# Nanobody replacements at the surface of a HicB-like antitoxin

The target is a HicB-like antitoxin domain-containing protein from a bacterium of the candidate phyla. Its site combines strands, a short acidic loop and neighbouring helices, and the binder is a 124-residue nanobody. All structures and binding outcomes here come from computational prediction, not experiment.

Target sequence: MQLNLTSQIWKEGKMYVSYNPELDISTCGRTLNEAKKNLKEAIEAFLEEAEKMGTLKQILKESGFVLEKRKWQAPEFLGWERIPIAI

Starting nanobody: DVQLVESGGGLVHPGGSLRLSCAASGRTFLISVMGWFRQAPGKDREFVAAIRWVLGTTYYADSVQGRFTISRDNDKNSVYLQMNSLKPEDTAVYYCAAAYGGRGLRQPEFYNYWGRGTQVTVSS

Here is the predicted structure of the unmutated complex.
Amino acid sequence: MQLNLTSQIWKEGKMYVSYNPELDISTCGRTLNEAKKNLKEAIEAFLEEAEKMGTLKQILKESGFVLEKRKWQAPEFLGWERIPIAI
Amino acid sequence: DVQLVESGGGLVHPGGSLRLSCAASGRTFLISVMGWFRQAPGKDREFVAAIRWVLGTTYYADSVQGRFTISRDNDKNSVYLQMNSLKPEDTAVYYCAAAYGGRGLRQPEFYNYWGRGTQVTVSS
């Protein structure tokens, strides 16, 4: 199974936070590359364990994935925007 | 490859307080959510509270909202549950749990790792 998933990364102080919205997985790192690597590893571990536990299908359905012809399809990514807000 | 060890349970009178701790070890950078569940004799394990490990957001069951506070200490890889205004119906074994992802964080079947539990007894 091959999935293309979203990585959102931002800086909080001296730490880089990485987040996958499709599975609600978050990690951090001291560098951008570390945060990217940690997120990829966390996603892989999550999927492996969910399959072993028998919860993978339920989690994917609740996360908006659709099963088509025996393949899971992630929610369609359409983009992002930064929205300015005055307070 | 995450291990969880709870501590801080005990016997307390109604209205009293206890603070539970859960120390995590191993590959803790993989964890997105830490949670507390409880199980009374003859009942199913029920959600108590959860905290998103990196993001800090907290969640509570209705029955404990306002009385219990979950918090974290990332430097010690630990999560805490401060339990105030305890009632006899809070009597249960309390389990610490960890999940790689935050989807379904109120449901025990989505948590990947569990501690052995600590007994909390609230009685006169």
């Amino acid at each position: 199974m091959q999935l293309n998933l979203t990585s959102q990364i931002w800086k909080e102080g001296k730490m880089y936070v990485s987040y996958n919205p499709e599975l609600d997985i978050s990690t951090c790192g001291r560098t951008l590359n570390e945060a990217k690597k940690n997120l990829k590893e966390a996603i892989e571990a999550f999927l492996e364990e969910a399959e072993k536990m028998g919860t993978l299908k339920q989690i994917l359905k609740e996360s908006g994935f659709v099963l088509e012809k025996r393949k899971w399809q992630a929610p369609e990514f359409l983009g992002w925007e930064r929205i300015p807000i005055a307070i | 490859d995450v291990q969880l060890v709870e501590s801080g349970g005990g016997l307390v009178h109604p209205g009293g307080s206890l603070r539970l701790s859960c120390a995590a070890s191993g590959r803790t950078f993989l964890i997105s959510v830490m949670g507390w569940f409880r199980q009374a004799p003859g009942k199913d394990r029920e959600f108590v509270a959860a905290i998103r490990w990196v993001l800090g957001t907290t969640y509570y069951a209705d029955s404990v909202q306002g009385r219990f506070t979950i918090s974290r200490d990332n430097d010690k890889n630990s999560v805490y549950l401060q339990m105030n205004s305890l009632k006899p119906e809070d009597t249960a074994v309390y389990y610490c749990a960890a999940a790689y992802g935050g989807r379904g964080l109120r449901q025990p079947e989505f948590y990947n790792y569990w501690g052995r539990g600590t007994q909390v007894t609230v009685s006169s």

Numbering is sequential along each chain, without an antibody scheme. Each mutant is built on and compared with the incumbent, the best design so far. Replacements are always in the binder, whose contacting loops are CDR1, CDR2 and CDR3.

## Around the target's loop and strands

Arg27Lys in CDR1 is paired with Arg103Gln in CDR3. Arg27 forms a salt bridge with target Glu41, while Arg103 hydrogen-bonds to the backbone of target Pro21 and Glu22 and rests against Leu23, Asp24 and Ser63. The pair is predicted to be neutral and is not kept. Lys27 finds no stable partner, and Gln103 touches target Asp24 and hydrogen-bonds to Ser63, suggesting that neither arginine is essential.

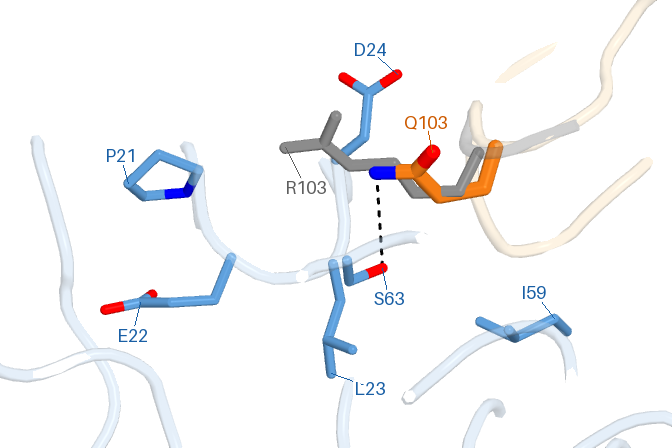
Arg103Gln beside target Pro21 to Asp24 and Ser63, with the old side chain gray, the new one orange and target residues blue. Each close-up shows one of several predicted models, with close polar atoms joined by dashes; the description keeps to bonds found in a majority of the models.

Gly101Ser adds a side chain where CDR3 only grazes target Leu23, Asp24, Ile25 and Phe46. Predicted binding is much stronger, and this mutant becomes the incumbent. Ser101 hydrogen-bonds to the target's Leu23 backbone and packs against Phe46. A small hydroxyl side chain probably fills the space while steadying the loop.

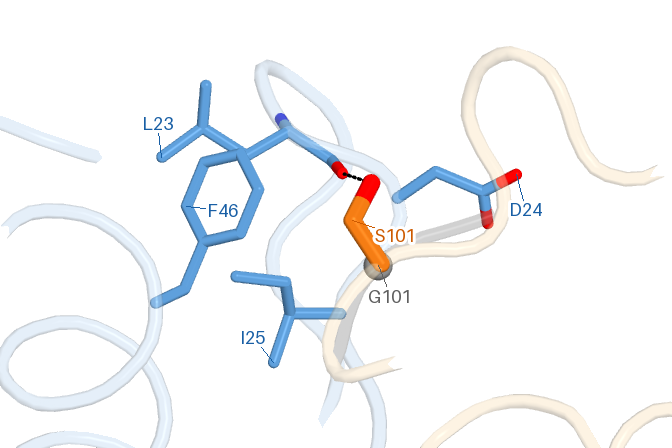
Gly101Ser with target Leu23, Asp24, Ile25 and Phe46.

Tyr111Phe removes a hydroxyl from a CDR3 residue that just brushes target Met53. The replacement is predicted to be harmless, and the incumbent stays. Phe111 is equally peripheral, so the hydroxyl seems to contribute little.

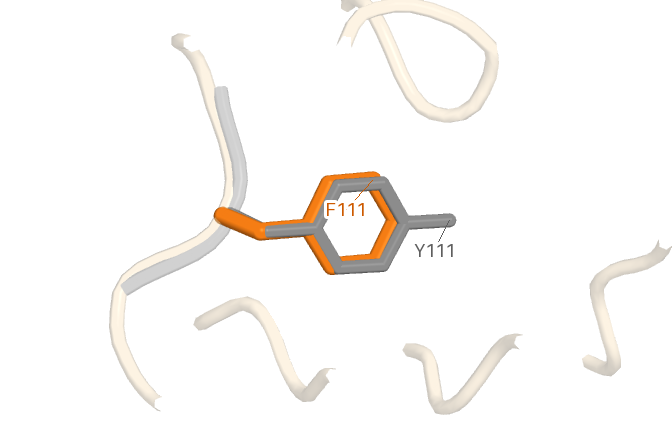
Tyr111Phe, with no target residue near enough to be drawn.

Val54Ile enlarges a CDR2 residue lying on target Val17, Ser26, Thr27 and Cys28. It is predicted to be tolerated without gain and is not adopted. Ile54 meets the same residues, so its extra carbon apparently adds no useful packing.

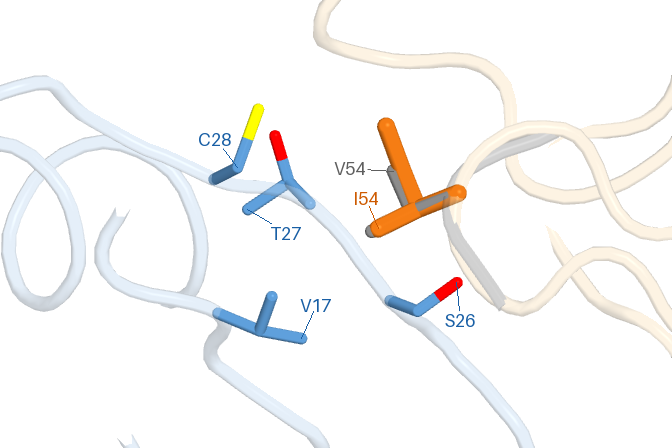
Val54Ile with target Val17, Ser26, Thr27 and Cys28.

## CDR3 between the loop and the helices

Phe29Thr, Phe110Lys and Asn112Phe come together. Phe29 packs against target Asn38 and Glu41 and makes a backbone hydrogen bond to Thr27. Phe110 lies on target Thr55 and Gln58, and Asn112 skims Glu49 and Met53. The mutant is less likely to bind, by the model, and is set aside. Lys110 forms a salt bridge with target Glu62 and Phe112 packs against Phe46, Glu49 and Met53, but Thr29 scarcely reaches the target. The lost CDR1 contacts may outweigh the gains.

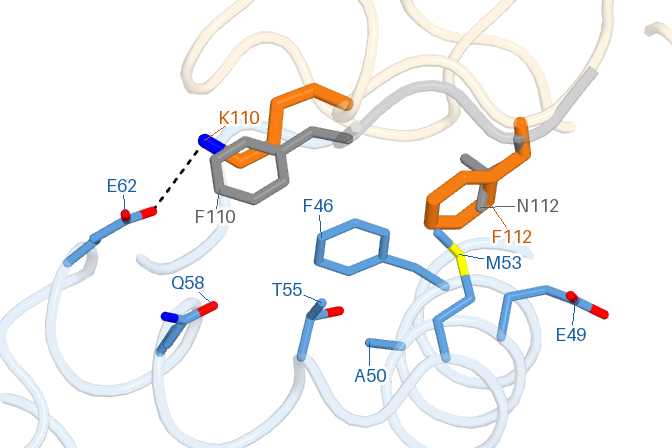
Phe110Lys and Asn112Phe near target Phe46, Glu49, Met53, Thr55, Gln58 and Glu62.

Ser101Asp and Gly102Ser alter the residues that hydrogen-bond to the backbone of target Leu23 and Asp24, respectively. They are predicted to be highly deleterious and are discarded. Ser102 keeps its backbone bond, but Asp101 loses the bond to target Leu23 and sits against Ile25 and Phe46. Placing a carboxylate among these hydrophobic groups is a plausible cost, though the serine may contribute.

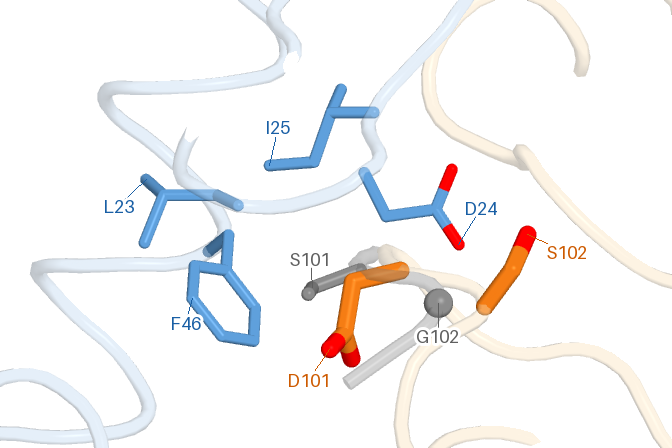
Ser101Asp and Gly102Ser with target Leu23, Asp24, Ile25 and Phe46.

Gln107Leu, Phe110Tyr and Asn112Gln change a light touch on target Gln58, packing on Thr55 and Gln58, and slight contact with Glu49 and Met53, respectively. Predicted binding is weaker, so the incumbent stands. Leu107 has no lasting contact, Tyr110 packs against target Thr55 and Ile59 and hydrogen-bonds to Glu62, and Gln112 settles on Glu49 and Met53. These contacts do not explain the decline.

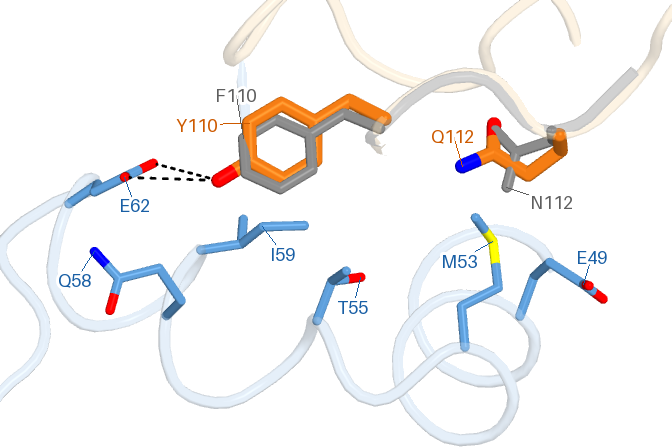
Phe110Tyr and Asn112Gln near target Glu49, Met53, Thr55, Gln58, Ile59 and Glu62.

## CDR2 on the sheet, and position 103

Leu55Val accompanies Arg103Gly. Leu55 lies against target Trp10, Tyr19 and Ser26, while Arg103 now spans the target's Pro21 and Glu22 backbone, Asp24, Ile59 and Ser63. The combination is predicted to be very damaging and is dropped. Val55 no longer holds the target, and Gly103 has only a backbone hydrogen bond to target Asp24. Shortening both side chains probably removes too much contact surface.

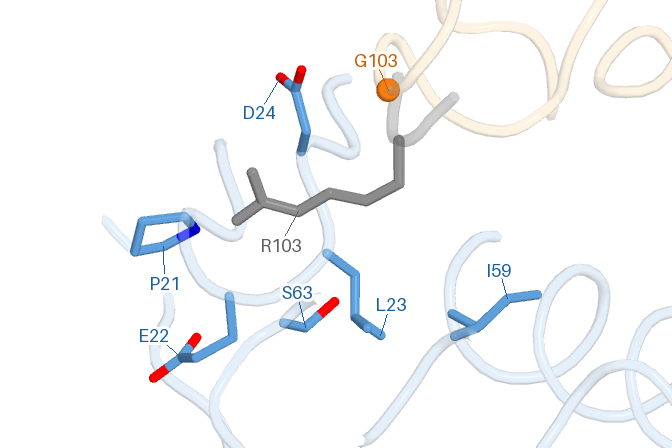
Arg103Gly with target Pro21 to Asp24, Ile59 and Ser63.

Leu55Asp changes only the leucine on target Trp10, Tyr19 and Ser26. This mutant is far less likely to bind, by the model, and is rejected. Asp55 makes no persistent contact, and neighbouring Val54 loses target Val17 and Thr27. Since valine also loses contact here, the aromatic patch appears to need both hydrophobicity and reach.

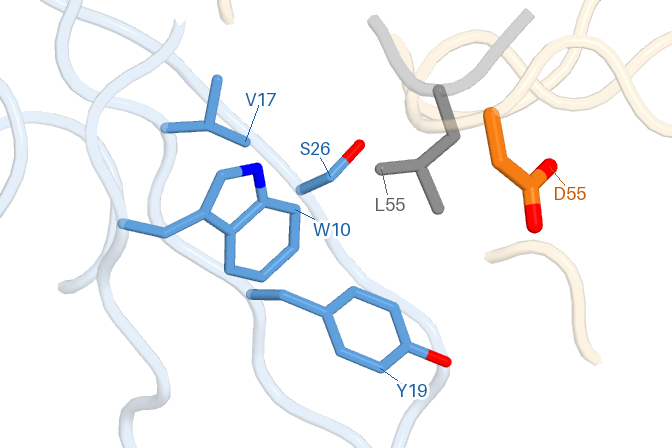
Leu55Asp with target Trp10, Val17, Tyr19 and Ser26.

Val54Asn, Arg103Glu and Tyr111Gly replace the valine on the target's strands, the arginine along its acidic loop and the tyrosine near its Met53. Together they are predicted to be very harmful, leaving the incumbent in place. Asn54 gains hydrogen bonds to target Ser26 but loses Val17, Glu103 makes only glancing contact, and Gly111 makes none that lasts. Repulsion between Glu103 and target Glu22 and Asp24 is one possible cause.

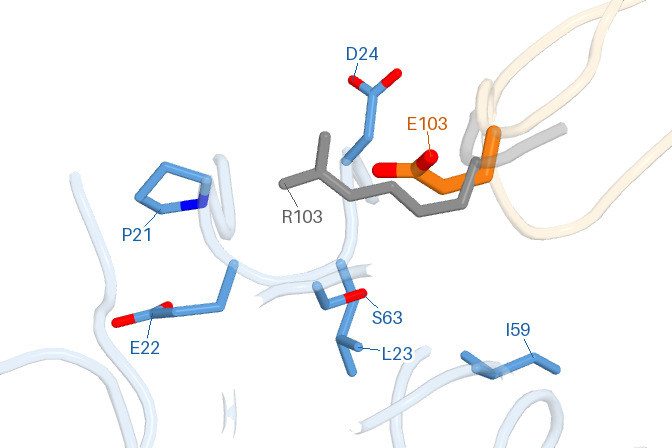
Arg103Glu with target Pro21 to Asp24, Ile59 and Ser63.

## The centre of CDR3

Tyr100Leu and Arg103Ile replace a ring lying on target Ala45, Phe46 and Glu49 and the arginine that hydrogen-bonds to the target's loop and Ser63. The pair is predicted to be beneficial and gives the new incumbent. Leu100 keeps the tyrosine's partners, while Ile103 gives up the hydrogen bonds and packs against target Leu23. Aliphatic side chains may suit these partly hydrophobic surfaces, although neither replacement can be credited alone.

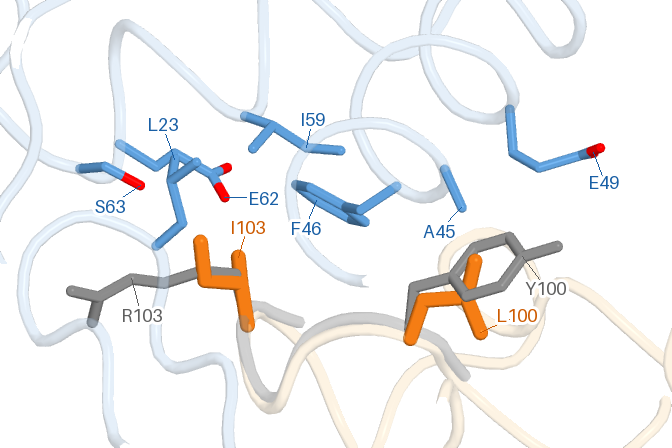
Arg103Ile and Tyr100Leu near target Leu23, Ala45, Phe46, Glu49 and Ile59.

Phe29Met, Ser101Asp and Gly102Lys alter the CDR1 contact with target Thr27, Asn38 and Glu41 and the CDR3 hydrogen bonds to Leu23 and Asp24. Predicted binding is far weaker, and the mutant is abandoned. The model cannot place it reliably, so its contacts are unknown. Asp101 recurs from an earlier unfavorable mutant, making it a suspect.

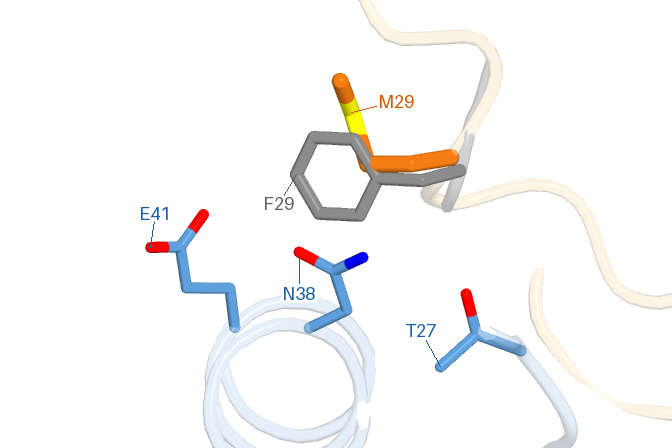
Phe29Met laid onto the incumbent's pose, with target Thr27, Asn38 and Glu41.

Leu100Asn, Ser101Asn and Asn112Leu affect packing on target Ala45, Phe46 and Glu49, the bond to the Leu23 backbone, and slight contact with Glu49 and Met53. The set is predicted to be strongly deleterious and is not retained. Asn101 preserves the bond and adds contact with target Ile25, and Leu112 packs against Glu49 and Met53, but Asn100 keeps only Phe46. Polar amides may be poorly accommodated around this target phenylalanine.

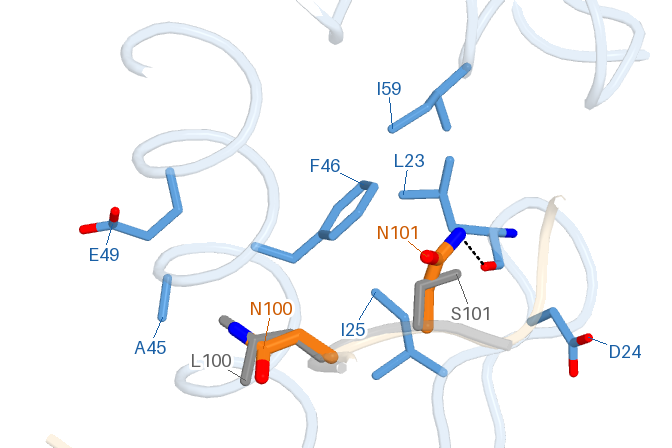
Ser101Asn and Leu100Asn near target Leu23, Ile25, Ala45, Phe46 and Glu49.

Gly102Glu adds an acidic side chain where the binder's backbone pairs with that of target Asp24. It is predicted to be harmful, and glycine stays. The backbone bond survives, but Glu102 lies close to the target aspartate, whose salt bridge with binder Arg52 disappears. Charge repulsion is the likely explanation.

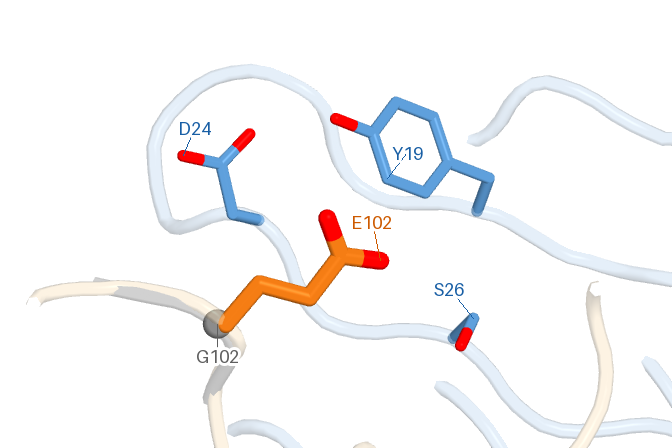
Gly102Glu with target Tyr19, Asp24 and Ser26.

## The flanks of CDR3 and CDR1

Thr57Gly, Phe110Arg and Asn112Gln are combined. Thr57 in CDR2 has no stable contact, Phe110 now rests on target Ile59, and Asn112 grazes Glu49 and Met53. The combination is predicted to be advantageous and becomes the incumbent. Arg110 keeps target Ile59 and adds a salt bridge to Glu62, Gln112 packs against Glu49 and Met53, and Gly57 stays clear. Arginine may help by combining packing with charge pairing. However, Gln112 and a lysine bridge to Glu62 each appeared in unfavorable mutants, so neither feature guarantees a gain.

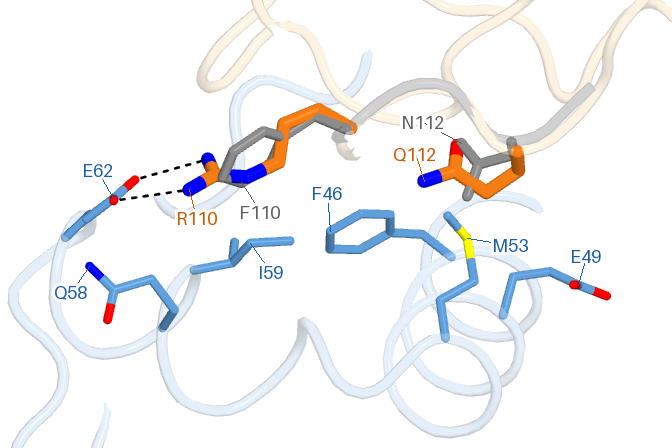
Phe110Arg and Asn112Gln near target Glu49, Met53, Ile59 and Glu62.

Phe29Tyr adds a hydroxyl to the ring against target Asn38 and Glu41. Predicted binding is essentially unchanged, and phenylalanine is retained. Tyr29 preserves the contacts and hydrogen-bonds to target Glu41, a bond that may merely replace one with water.

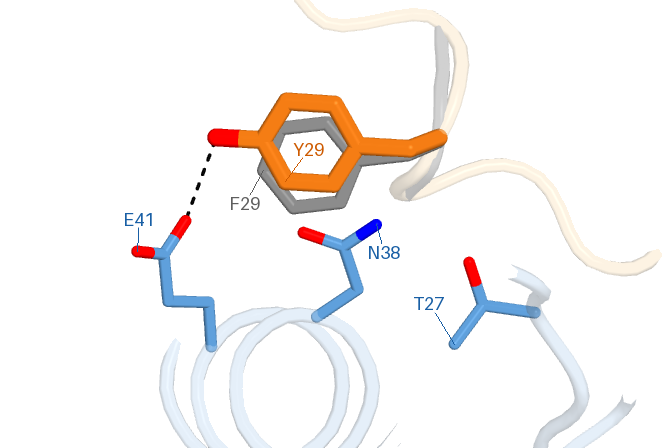
Phe29Tyr with target Thr27, Asn38 and Glu41.

Ser32His and Tyr111Gly replace a CDR1 serine bonded to the target's Ser26 backbone and the tyrosine at the edge of target Met53. The mutant is much less likely to bind, by the model, and the incumbent holds. His32 adds hydrogen bonds and packing along target Asp24 to Ser26, while Gly111 remains marginal, so the contacts offer no clear explanation. Histidine may crowd the strand, or glycine may loosen CDR3.

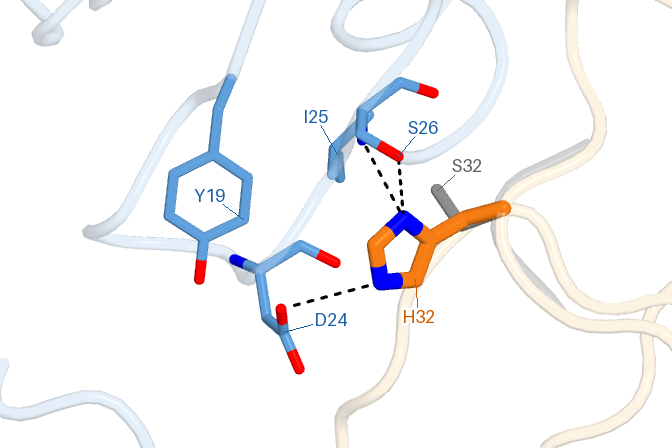
Ser32His with target Tyr19, Asp24, Ile25 and Ser26.

Glu109Ser, Tyr111Phe and Tyr113Trp alter CDR3 residues that only brush target Met53, Thr55 and Glu49. They are predicted to be damaging and are not carried forward. None of the new residues keeps a contact, and binder Ile103 and Arg110 both lose target Ile59. Tyr111Phe was neutral alone in an earlier design, so the other replacements may be shifting the loop.

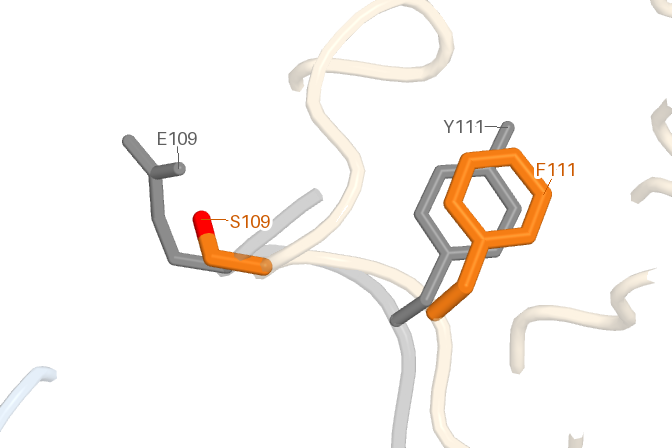
Glu109Ser and Tyr111Phe, with no target residue close enough to be shown.

## What the target wants from a binder

The best design carries Thr57Gly, Tyr100Leu, Gly101Ser, Arg103Ile, Phe110Arg and Asn112Gln. Its interface is modelled with confidence, and its predicted binding is much stronger than that of the starting nanobody.

Final nanobody: DVQLVESGGGLVHPGGSLRLSCAASGRTFLISVMGWFRQAPGKDREFVAAIRWVLGGTYYADSVQGRFTISRDNDKNSVYLQMNSLKPEDTAVYYCAAALSGIGLRQPERYQYWGRGTQVTVSS

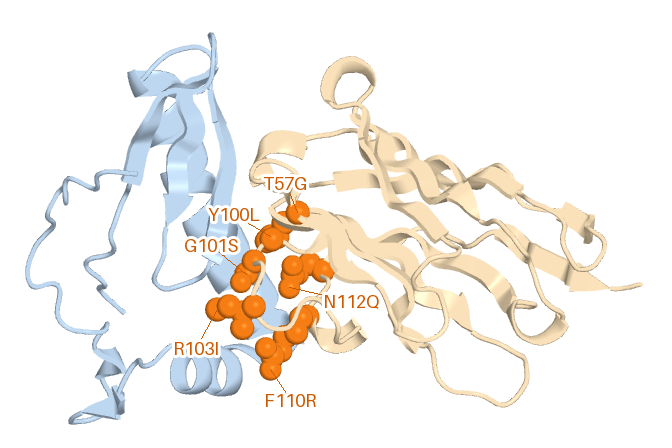
The final complex, with the target pale blue, the binder pale orange and side chains that differ from the start as orange spheres.

The predictions favor a CDR3 that follows the target's Leu23–Asp24 backbone, with serine at binder position 101 and glycine at 102. Aliphatic residues at 100 and 103 suit the surface formed by target Ala45, Phe46, Leu23 and Ile59. Arginine at 110 reaches target Glu62 and glutamine at 112 covers Met53, although these four positions are supported only by combined replacements.

In CDR2, the predictions favor Leu55 against target Trp10 and Tyr19, valine or isoleucine at 54, and Arg52 left free to pair with target Asp24. In CDR1 they are consistent with an aromatic ring at 29, Leu30 against target Ala42 and Ala45, and a small serine at 32.

They disfavor acidic side chains at binder positions 55 and 102 and, less certainly, at 101 and 103. Shortening Leu55 or replacing Tyr111 with glycine also appears only in mutants with much weaker predicted binding. Extra hydrogen bonds alone do not reliably improve the prediction.